The target is nicotinamidase from Enterobacteriaceae.

Target sequence: MTVYSAFFDNGRRQKTTLDDWLRDHEIDELIIMGLATDYCVKFTVLDALQLGYKVNVITDGCRGVNIQPQDSAHAFMEMSAAGATLYTLADWEETQE

Starting nanobody sequence: QVQLVESGGGMVQPGGSLRLSCAASGFTFSKYYMSWVRRAPGKGPEWVSTIFPNPGLTFYADSVKGRFTISRDNAKNTLYLQMNSLKPEDTALYYCARDVLGSHYGPSEDHWGQGTQVTVSS

Predicted starting complex, target first:
């Protein structure tokens, strides 16, 4: 499976324009969700953390490929260990009062 | 030495409920991801649920989502699985497992208990 990050092209040879655009707009905190938890979402989160963003992940807004049934759970473990903060949507909404 | 001891299994009718417990010792329970895994007769292991150490985020296999609830009490070094709306296909030996961030393809549970039997039948 070919896997992409929002921040680097496939093969990780070049940055996309996203990091520069976010910096230009003074964005330093991200909320990430989407498809697939265990691939593109995971790599985007890890790249964002490496680039210095504060990263929040909405776990029930993500869906995994899950070649093994627990692959999504393990992907979230990797994201958390790298410094992302994980929320359910409900918990995230409570923080936005 | 790491020990995981499951209890709370038994026989129950379809639609019934059971609460499984797992007593942990020999490691710092509050720092580890913990999982429930089950093995039906003649089948390989099937992941059921995982709970994070803190905060206690929870994840479930599709087959049990909405019916089972994993929880933990770090002060008591105990993992729980509340099983509601039980079905015959939930019949299995249920294991408590310590889950680690793996570098290998597949499940990364590195220690398992002896298991507790759950039987769902009329």
């Amino acid at each position: 499976m070919t896997v992409y990050s929002a921040f680097f092209d496939n093969g990780r040879r070049q940055k996309t324009t996203l990091d520069d655009w976010l910096r230009d707009h003074e964005i330093d905190e991200l909320i990430i969700m989407g498809l697939a938890t265990d691939y593109c979402v995971k790599f985007t989160v890890l790249d964002a953390l490496q680039l210095g963003y504060k990263v929040n992940v909405i776990t029930d807004g993500c869906r995994g490929v899950n070649i093994q049934p627990q692959d999504s759970a393990h992907a979230f473990m990797e994201m958390s260990a790298a410094g992302a903060t994980l929320y359910t949507l409900a918990d995230w909404e409570e923080t936005q009062e | 030495q790491v020990q995981l001891v499951e209890s709370g299994g038994g026989m129950v009718q379809p639609g019934g409920s059971l609460r499984l417990s797992c007593a942990a010792s020999g490691f710092t329970f509050s720092k580890y991801y913990m999982s429930w895994v089950r093995r039906a007769p003649g089948k390989g292991p099937e992941w059921v649920s995982t709970i994070f150490p803190n905060p206690g985020l929870t994840f479930y296999a599709d087959s049990v989502k909405g019916r089972f609830t994993i929880s933990r009490d770090n002060a008591k070094n105990t993992l729980y699985l509340q099983m509601n709306s039980l079905k015959p296909e939930d019949t299995a030996l249920y294991y408590c497992a310590r889950d680690v961030l793996g570098s290998h393809y597949g499940p990364s549970e590195d220690h398992w208990g002896q298991g507790t039997q759950v039987t769902v039948s009329s």

Every structure and outcome here is a computed prediction, and none rests on a measurement.

## Variant 1

The binder receives three CDR3 replacements: V to L at position 100, L to R at 101 and P to Y at 107. On the target, V100 grazes M77, L101 packs against M77 and E78, and P107 against Q70. Predicted affinity decreases sharply, so the start remains the running best. No reliable binding pose emerges to show which replacement is responsible.

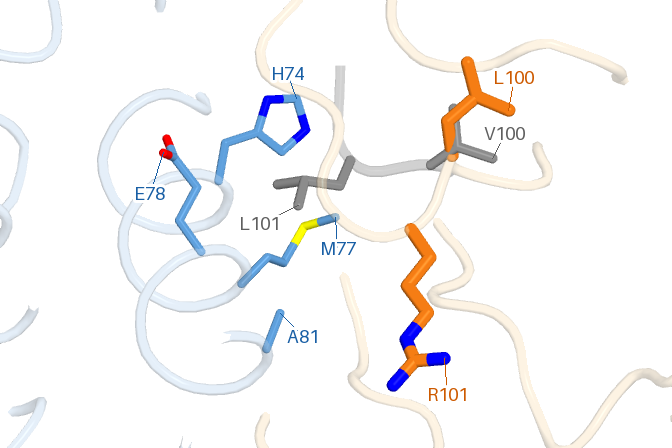
L101R and V100L overlaid on the earlier pose near target H74, M77, E78 and A81, with old side chains gray, new ones orange and target residues blue. Each close-up shows one of several predicted models, with close polar atoms joined by dashes; the description keeps to bonds found in a majority of the models.

## Variant 2

G to K at position 56 changes a CDR2 residue with no stable target contact. This is expected to help, and the variant becomes the running best. K56 packs against target D91 and forms a salt bridge with it, while binder P107 gains contact with target H74. Pairing opposite charges probably explains the gain.

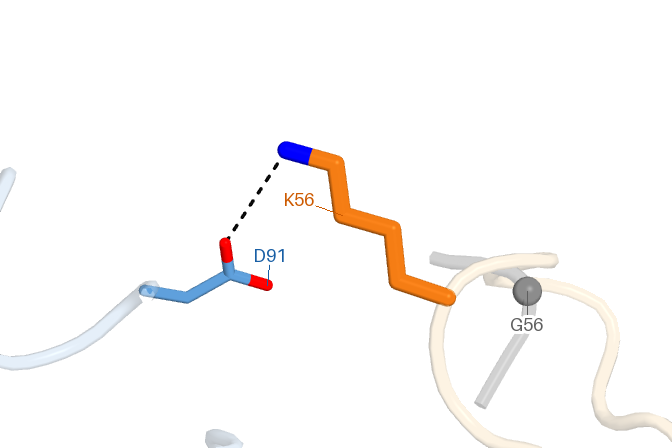
G56K near target D91, with the old binder overlaid on the new pose.

## Variant 3

The replacements are L to Y at position 57, F to Y at 59 and P to L at 107. The old residues touch target L86, A73 and F76, and H74, respectively. The variant is far inferior by the score. It cannot be placed confidently, leaving the cause open.

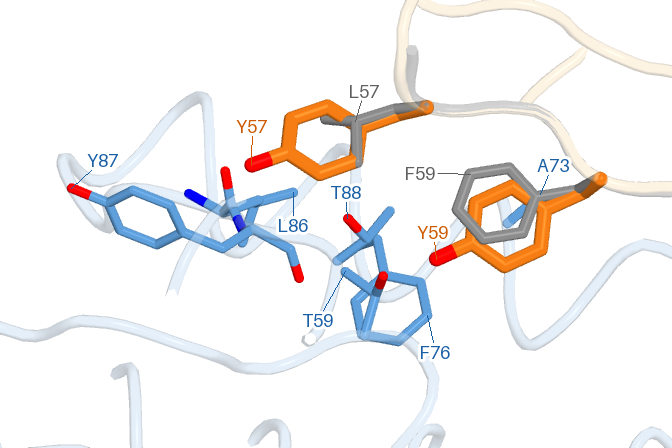
F59Y and L57Y overlaid on the earlier pose near target A73, F76 and L86.

## Variant 4

G to R at position 106 accompanies P to E at 107. G106 has no stable contact, and P107 rests on target H74. Predicted affinity is about unchanged, and the running best stays. R106 only brushes target Q68 and H74, and E107 finds no lasting partner, suggesting that neither charge is put to use.

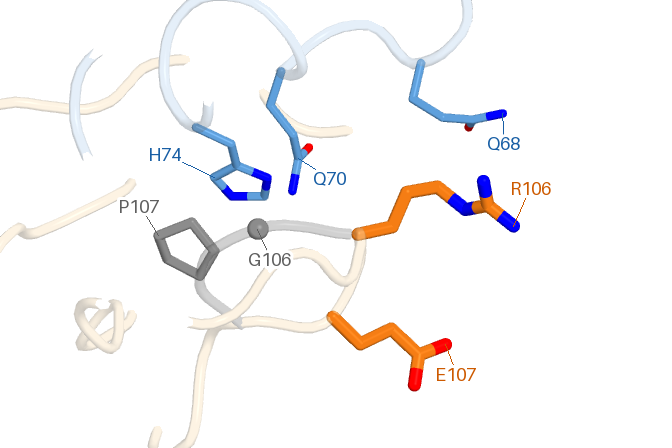
G106R and P107E near target Q68, Q70 and H74, shown in the new pose.

## Variant 5

L to Y at position 57 alone replaces the leucine lying against target L86. This is expected to hurt greatly. Y57 packs against target L86 and Y87 and hydrogen-bonds to the L86 backbone. These added contacts do not explain the loss, though the site may suit a smaller, nonpolar side chain.

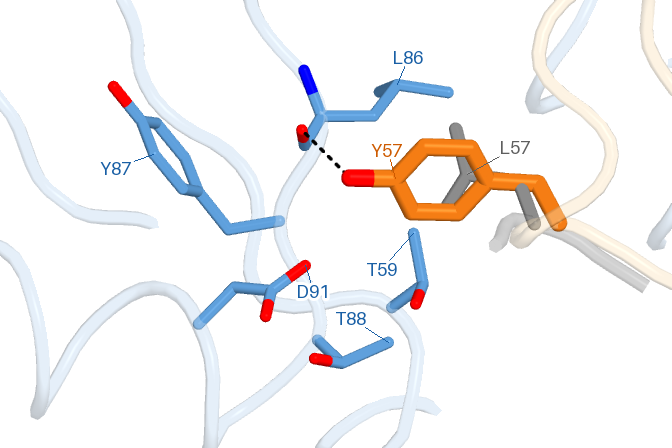
L57Y near target T59, L86, Y87, T88 and D91.

## Variant 6

G to P at position 106 and E to Y at 109 alter two residues without stable target contacts. Predicted affinity increases, and both enter the running best. Y109 lightly touches target Q70 and H74, while P106 has no steady partner. Binder D99 gains packing with target H74, and P107 with target E78. The loop may sit more favorably, but neither replacement can be credited alone.

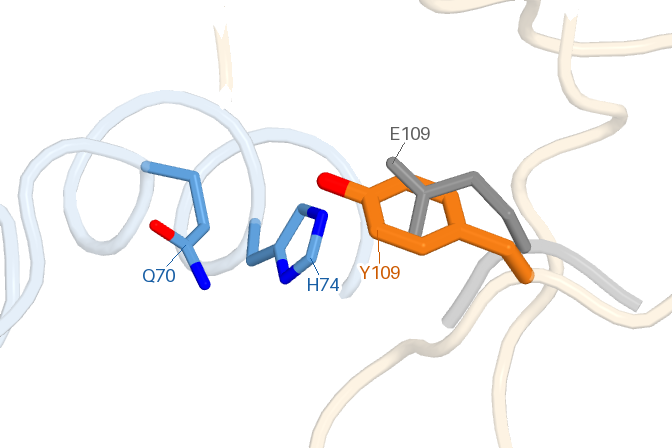
E109Y near target Q70 and H74.

## Variant 7

This variant combines D to T at position 99, L to P at 101 and P to Y at 107. D99 hydrogen-bonds to target H74, and together the old residues cover target H74, M77 and E78. The result is inferior by the score. T99 and P101 touch only target M77, while Y107 moves to target Q68 and Q70. Losing the H74 and E78 contacts is a plausible cause.

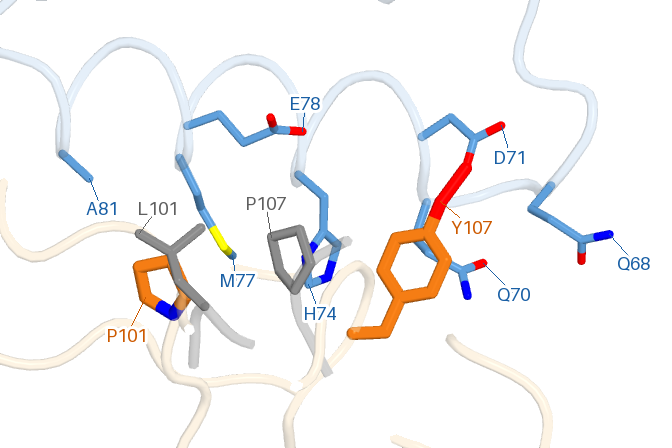
P107Y and L101P near target Q68, Q70, H74, M77 and E78.

## Variant 8

V to L at position 100 lengthens a side chain that just grazes target M77. Predicted affinity decreases steeply. L100 has no stable contact, and although binder T50 reaches target M77, D99 loses packing with target H74, and P107 with both H74 and M77. In this version of the loop, leucine seems to unsettle its neighbors.

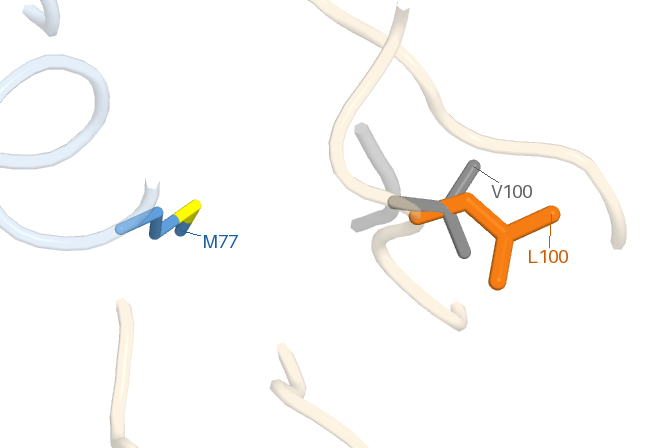
V100L near target M77.

## Variant 9

F to Y at position 59 comes with D to T at 99. F59 sits against target T59, A73 and F76, and D99 engages target H74 and M77. The pair is expected to hurt badly. Y59 loses target T59, T99 loses target H74, and binder P107 leaves target M77 and E78. Either replacement could contribute.

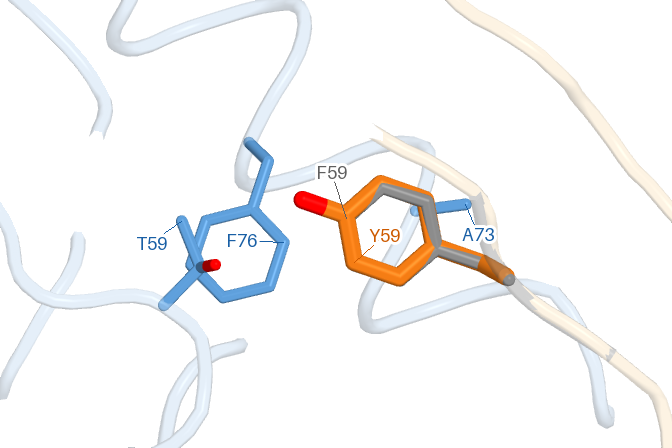
F59Y near target T59, A73 and F76.

## Variant 10

The replacements are F to Y at position 52, D to L at 99 and Y to F at 109. On the target, F52 covers F76, M77 and L86, D99 engages H74 and M77, and Y109 skims Q70 and H74. By the score, the variant is far inferior. Y52 adds hydrogen bonds to the backbone of target A73 and M77, L99 packs without the H74 hydrogen bond, and F109 skims only H74. Burying a hydroxyl may cost more than its bonds return, though this is not isolated.

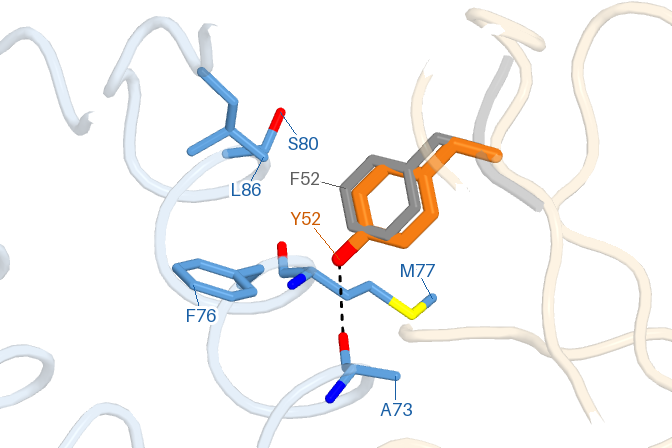
F52Y near target A73, F76, M77, S80 and L86.

## Variant 11

Here D to T at position 99 joins V to L at 100 and P to G at 106. D99 engages target H74 and M77, V100 grazes M77, and P106 lacks a steady partner. Predicted affinity increases, and all three are carried forward.

T99 and L100 merely brush target M77, but the backbones of binder L101, S103 and G106 now hydrogen-bond to target H74. P107 trades target E78 for Q70. Glycine's flexibility may let the loop settle around the histidine. T99 and L100 both appear in earlier, inferior variants, so their effects seem to depend on the surrounding loop.

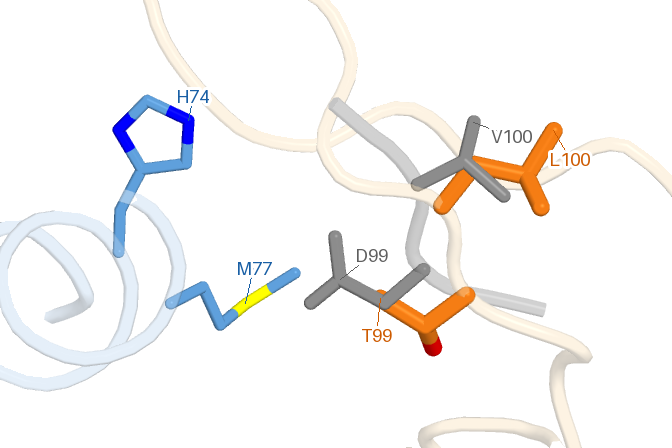
D99T and V100L near target H74 and M77.

## Variant 12

G to S at position 106 adds a small side chain where the backbone hydrogen-bonds to target H74. By the score, this makes little difference, and the running best keeps glycine. S106 retains the bond, which probably explains the tolerance.

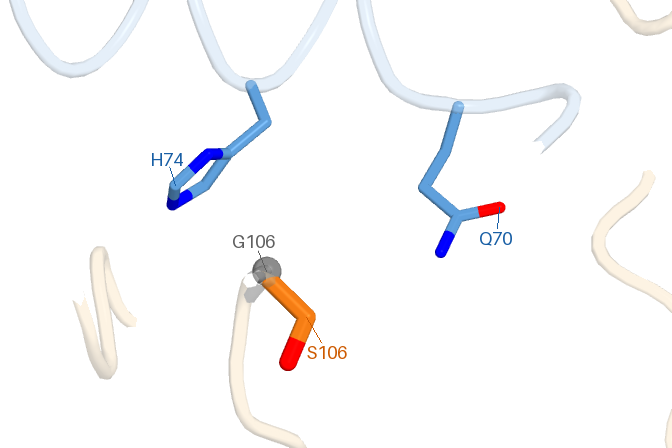
G106S near target Q70 and H74.

## Variant 13

L to W at position 57 and F to Y at 59 enlarge the residues covering target L86, T59, A73 and F76. A large decrease in predicted affinity follows. The binder shifts: W57 meets target H74, Y59 hydrogen-bonds to H74 and lies against target M77 and E78, and K56 loses its packing with target D91. The larger pair apparently fits the original site poorly.

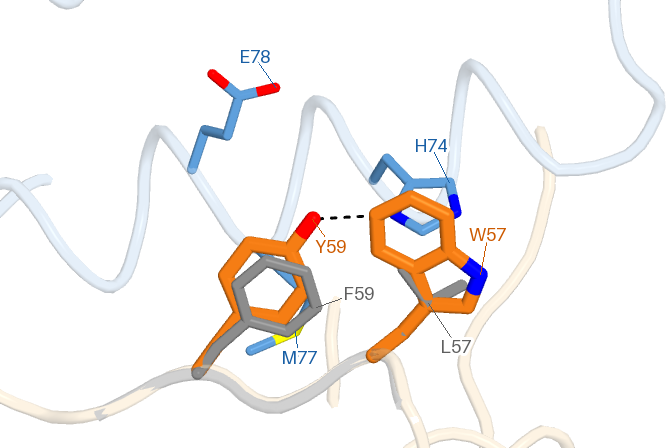
F59Y and L57W near target H74, M77 and E78, shown in the new pose.

## Variant 14

This variant has F to T at position 52, K to H at 56 and P to N at 107. On the target, F52 covers F76, M77 and L86, K56 pairs with D91, and P107 touches Q70 and H74. The combination is expected to hurt severely. No dependable pose results, so blaming the lost aromatic ring or positive charge remains conjecture.

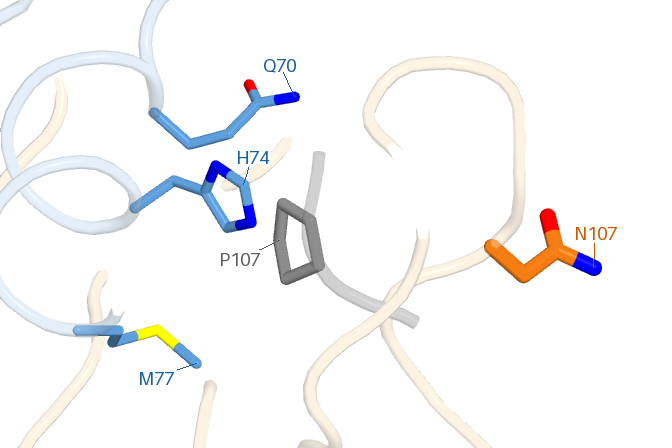
P107N overlaid on the earlier pose near target Q70, H74 and M77.

## Variant 15

G to A at position 106 is paired with P to Y at 107. G106 hydrogen-bonds to target H74, and P107 rests on target Q70 and H74. The variant is far inferior by the score. A106 keeps its bond and Y107 adds target M77, but binder L101 exchanges its H74 hydrogen bond for packing, and binder W47 loses target A73. The extra bulk may distort the loop.

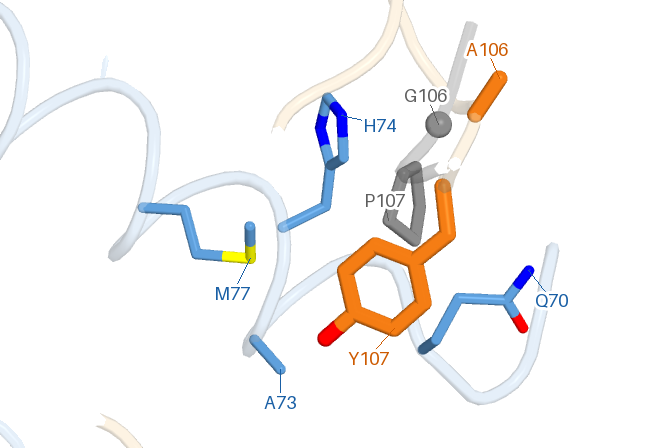
P107Y and G106A near target Q70, A73, H74 and M77.

## Variant 16

G to Y at position 106 puts a ring on a residue whose backbone bonds to target H74. Predicted affinity decreases. Y106 only skims target Q68 and H74, and although binder L101 gains packing with H74, the backbone bonds from positions 103 and 106 disappear. Tyrosine is probably too large for this arrangement.

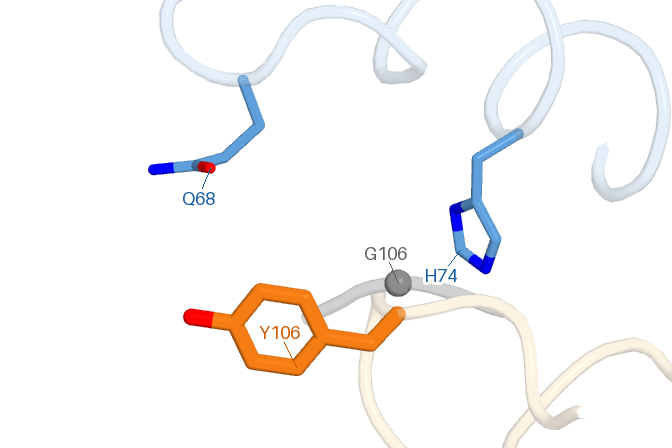
G106Y near target Q68 and H74.

## Variant 17

F to Y at position 59 accompanies L to P at 101. F59 touches target T59, A73 and F76, and L101 engages target H74, M77 and E78. This is expected to hurt considerably. Y59 loses target T59, while P101 keeps the backbone bond but loses target E78. Binder W47 also leaves target A73. New packing of binder T50 and T99 against target M77 apparently cannot compensate.

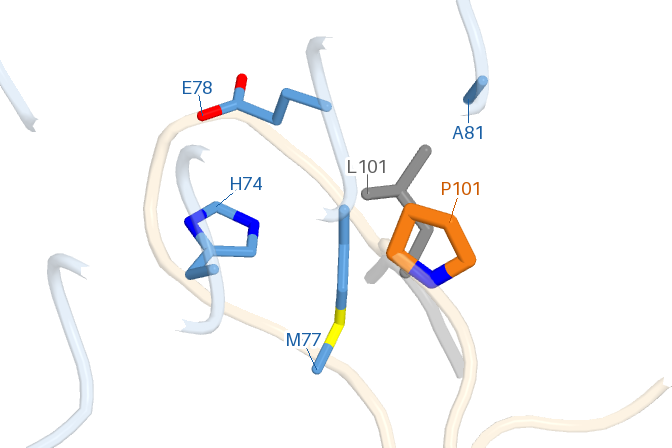
L101P near target H74, M77, E78 and A81.

## Variant 18

L to N at position 57 and F to L at 59 replace the residues over target L86, T59, A73 and F76. Predicted affinity decreases greatly. N57 still touches L86 and L59 keeps A73 and F76, but contact with target T59 is lost. Reduced hydrophobic coverage may outweigh a new salt bridge between binder D62 and target R63.

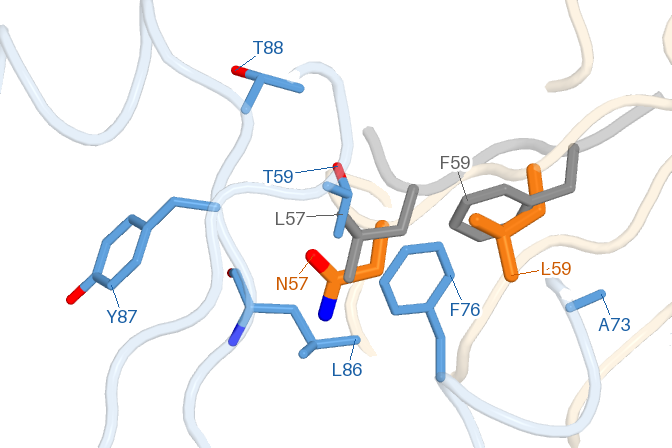
F59L and L57N near target T59, A73, F76 and L86.

## What the predictions favor

Variant 11 is the overall best, far superior to the start by the score and with a confidently modelled interface. It carries G to K at position 56, D to T at 99, V to L at 100 and E to Y at 109.

Final sequence: QVQLVESGGGMVQPGGSLRLSCAASGFTFSKYYMSWVRRAPGKGPEWVSTIFPNPKLTFYADSVKGRFTISRDNAKNTLYLQMNSLKPEDTALYYCARTLLGSHYGPSYDHWGQGTQVTVSS

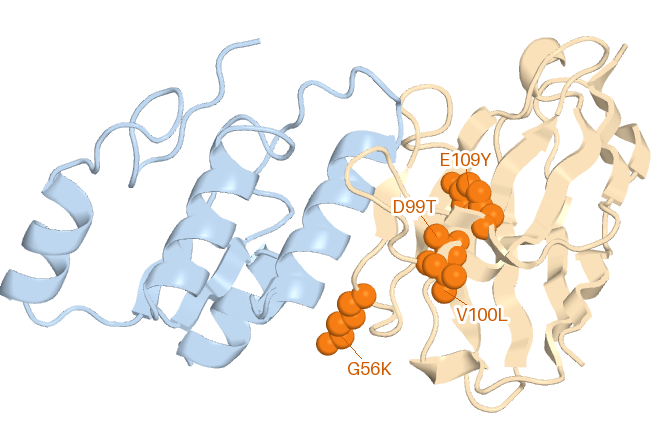
The final complex, with the target pale blue, the binder pale orange and side chains that differ from the start as orange spheres.

The predictions favor a hydrophobic CDR2 face, with binder F52, L57 and F59 covering target T59, A73, F76, M77 and L86, and a lysine at 56 pairing with target D91. Aromatic binder residues support it: Y33 against target M77, and W47 against target P69, Q70 and A73.

In CDR3, they favor backbone hydrogen bonds from positions 101, 103 and 106 to target H74. That arrangement goes with leucine at 101 over target M77 and E78, glycine or serine at 106, and proline at 107 against target Q70 and H74.

They disfavor tyrosine at 57 or 106, and leucine at 100 without its accompanying loop replacements. Every variant with tyrosine at 52, 59 or 107 is also inferior by the score, though none isolates that replacement. On this target, added contacts alone do not assure higher predicted affinity.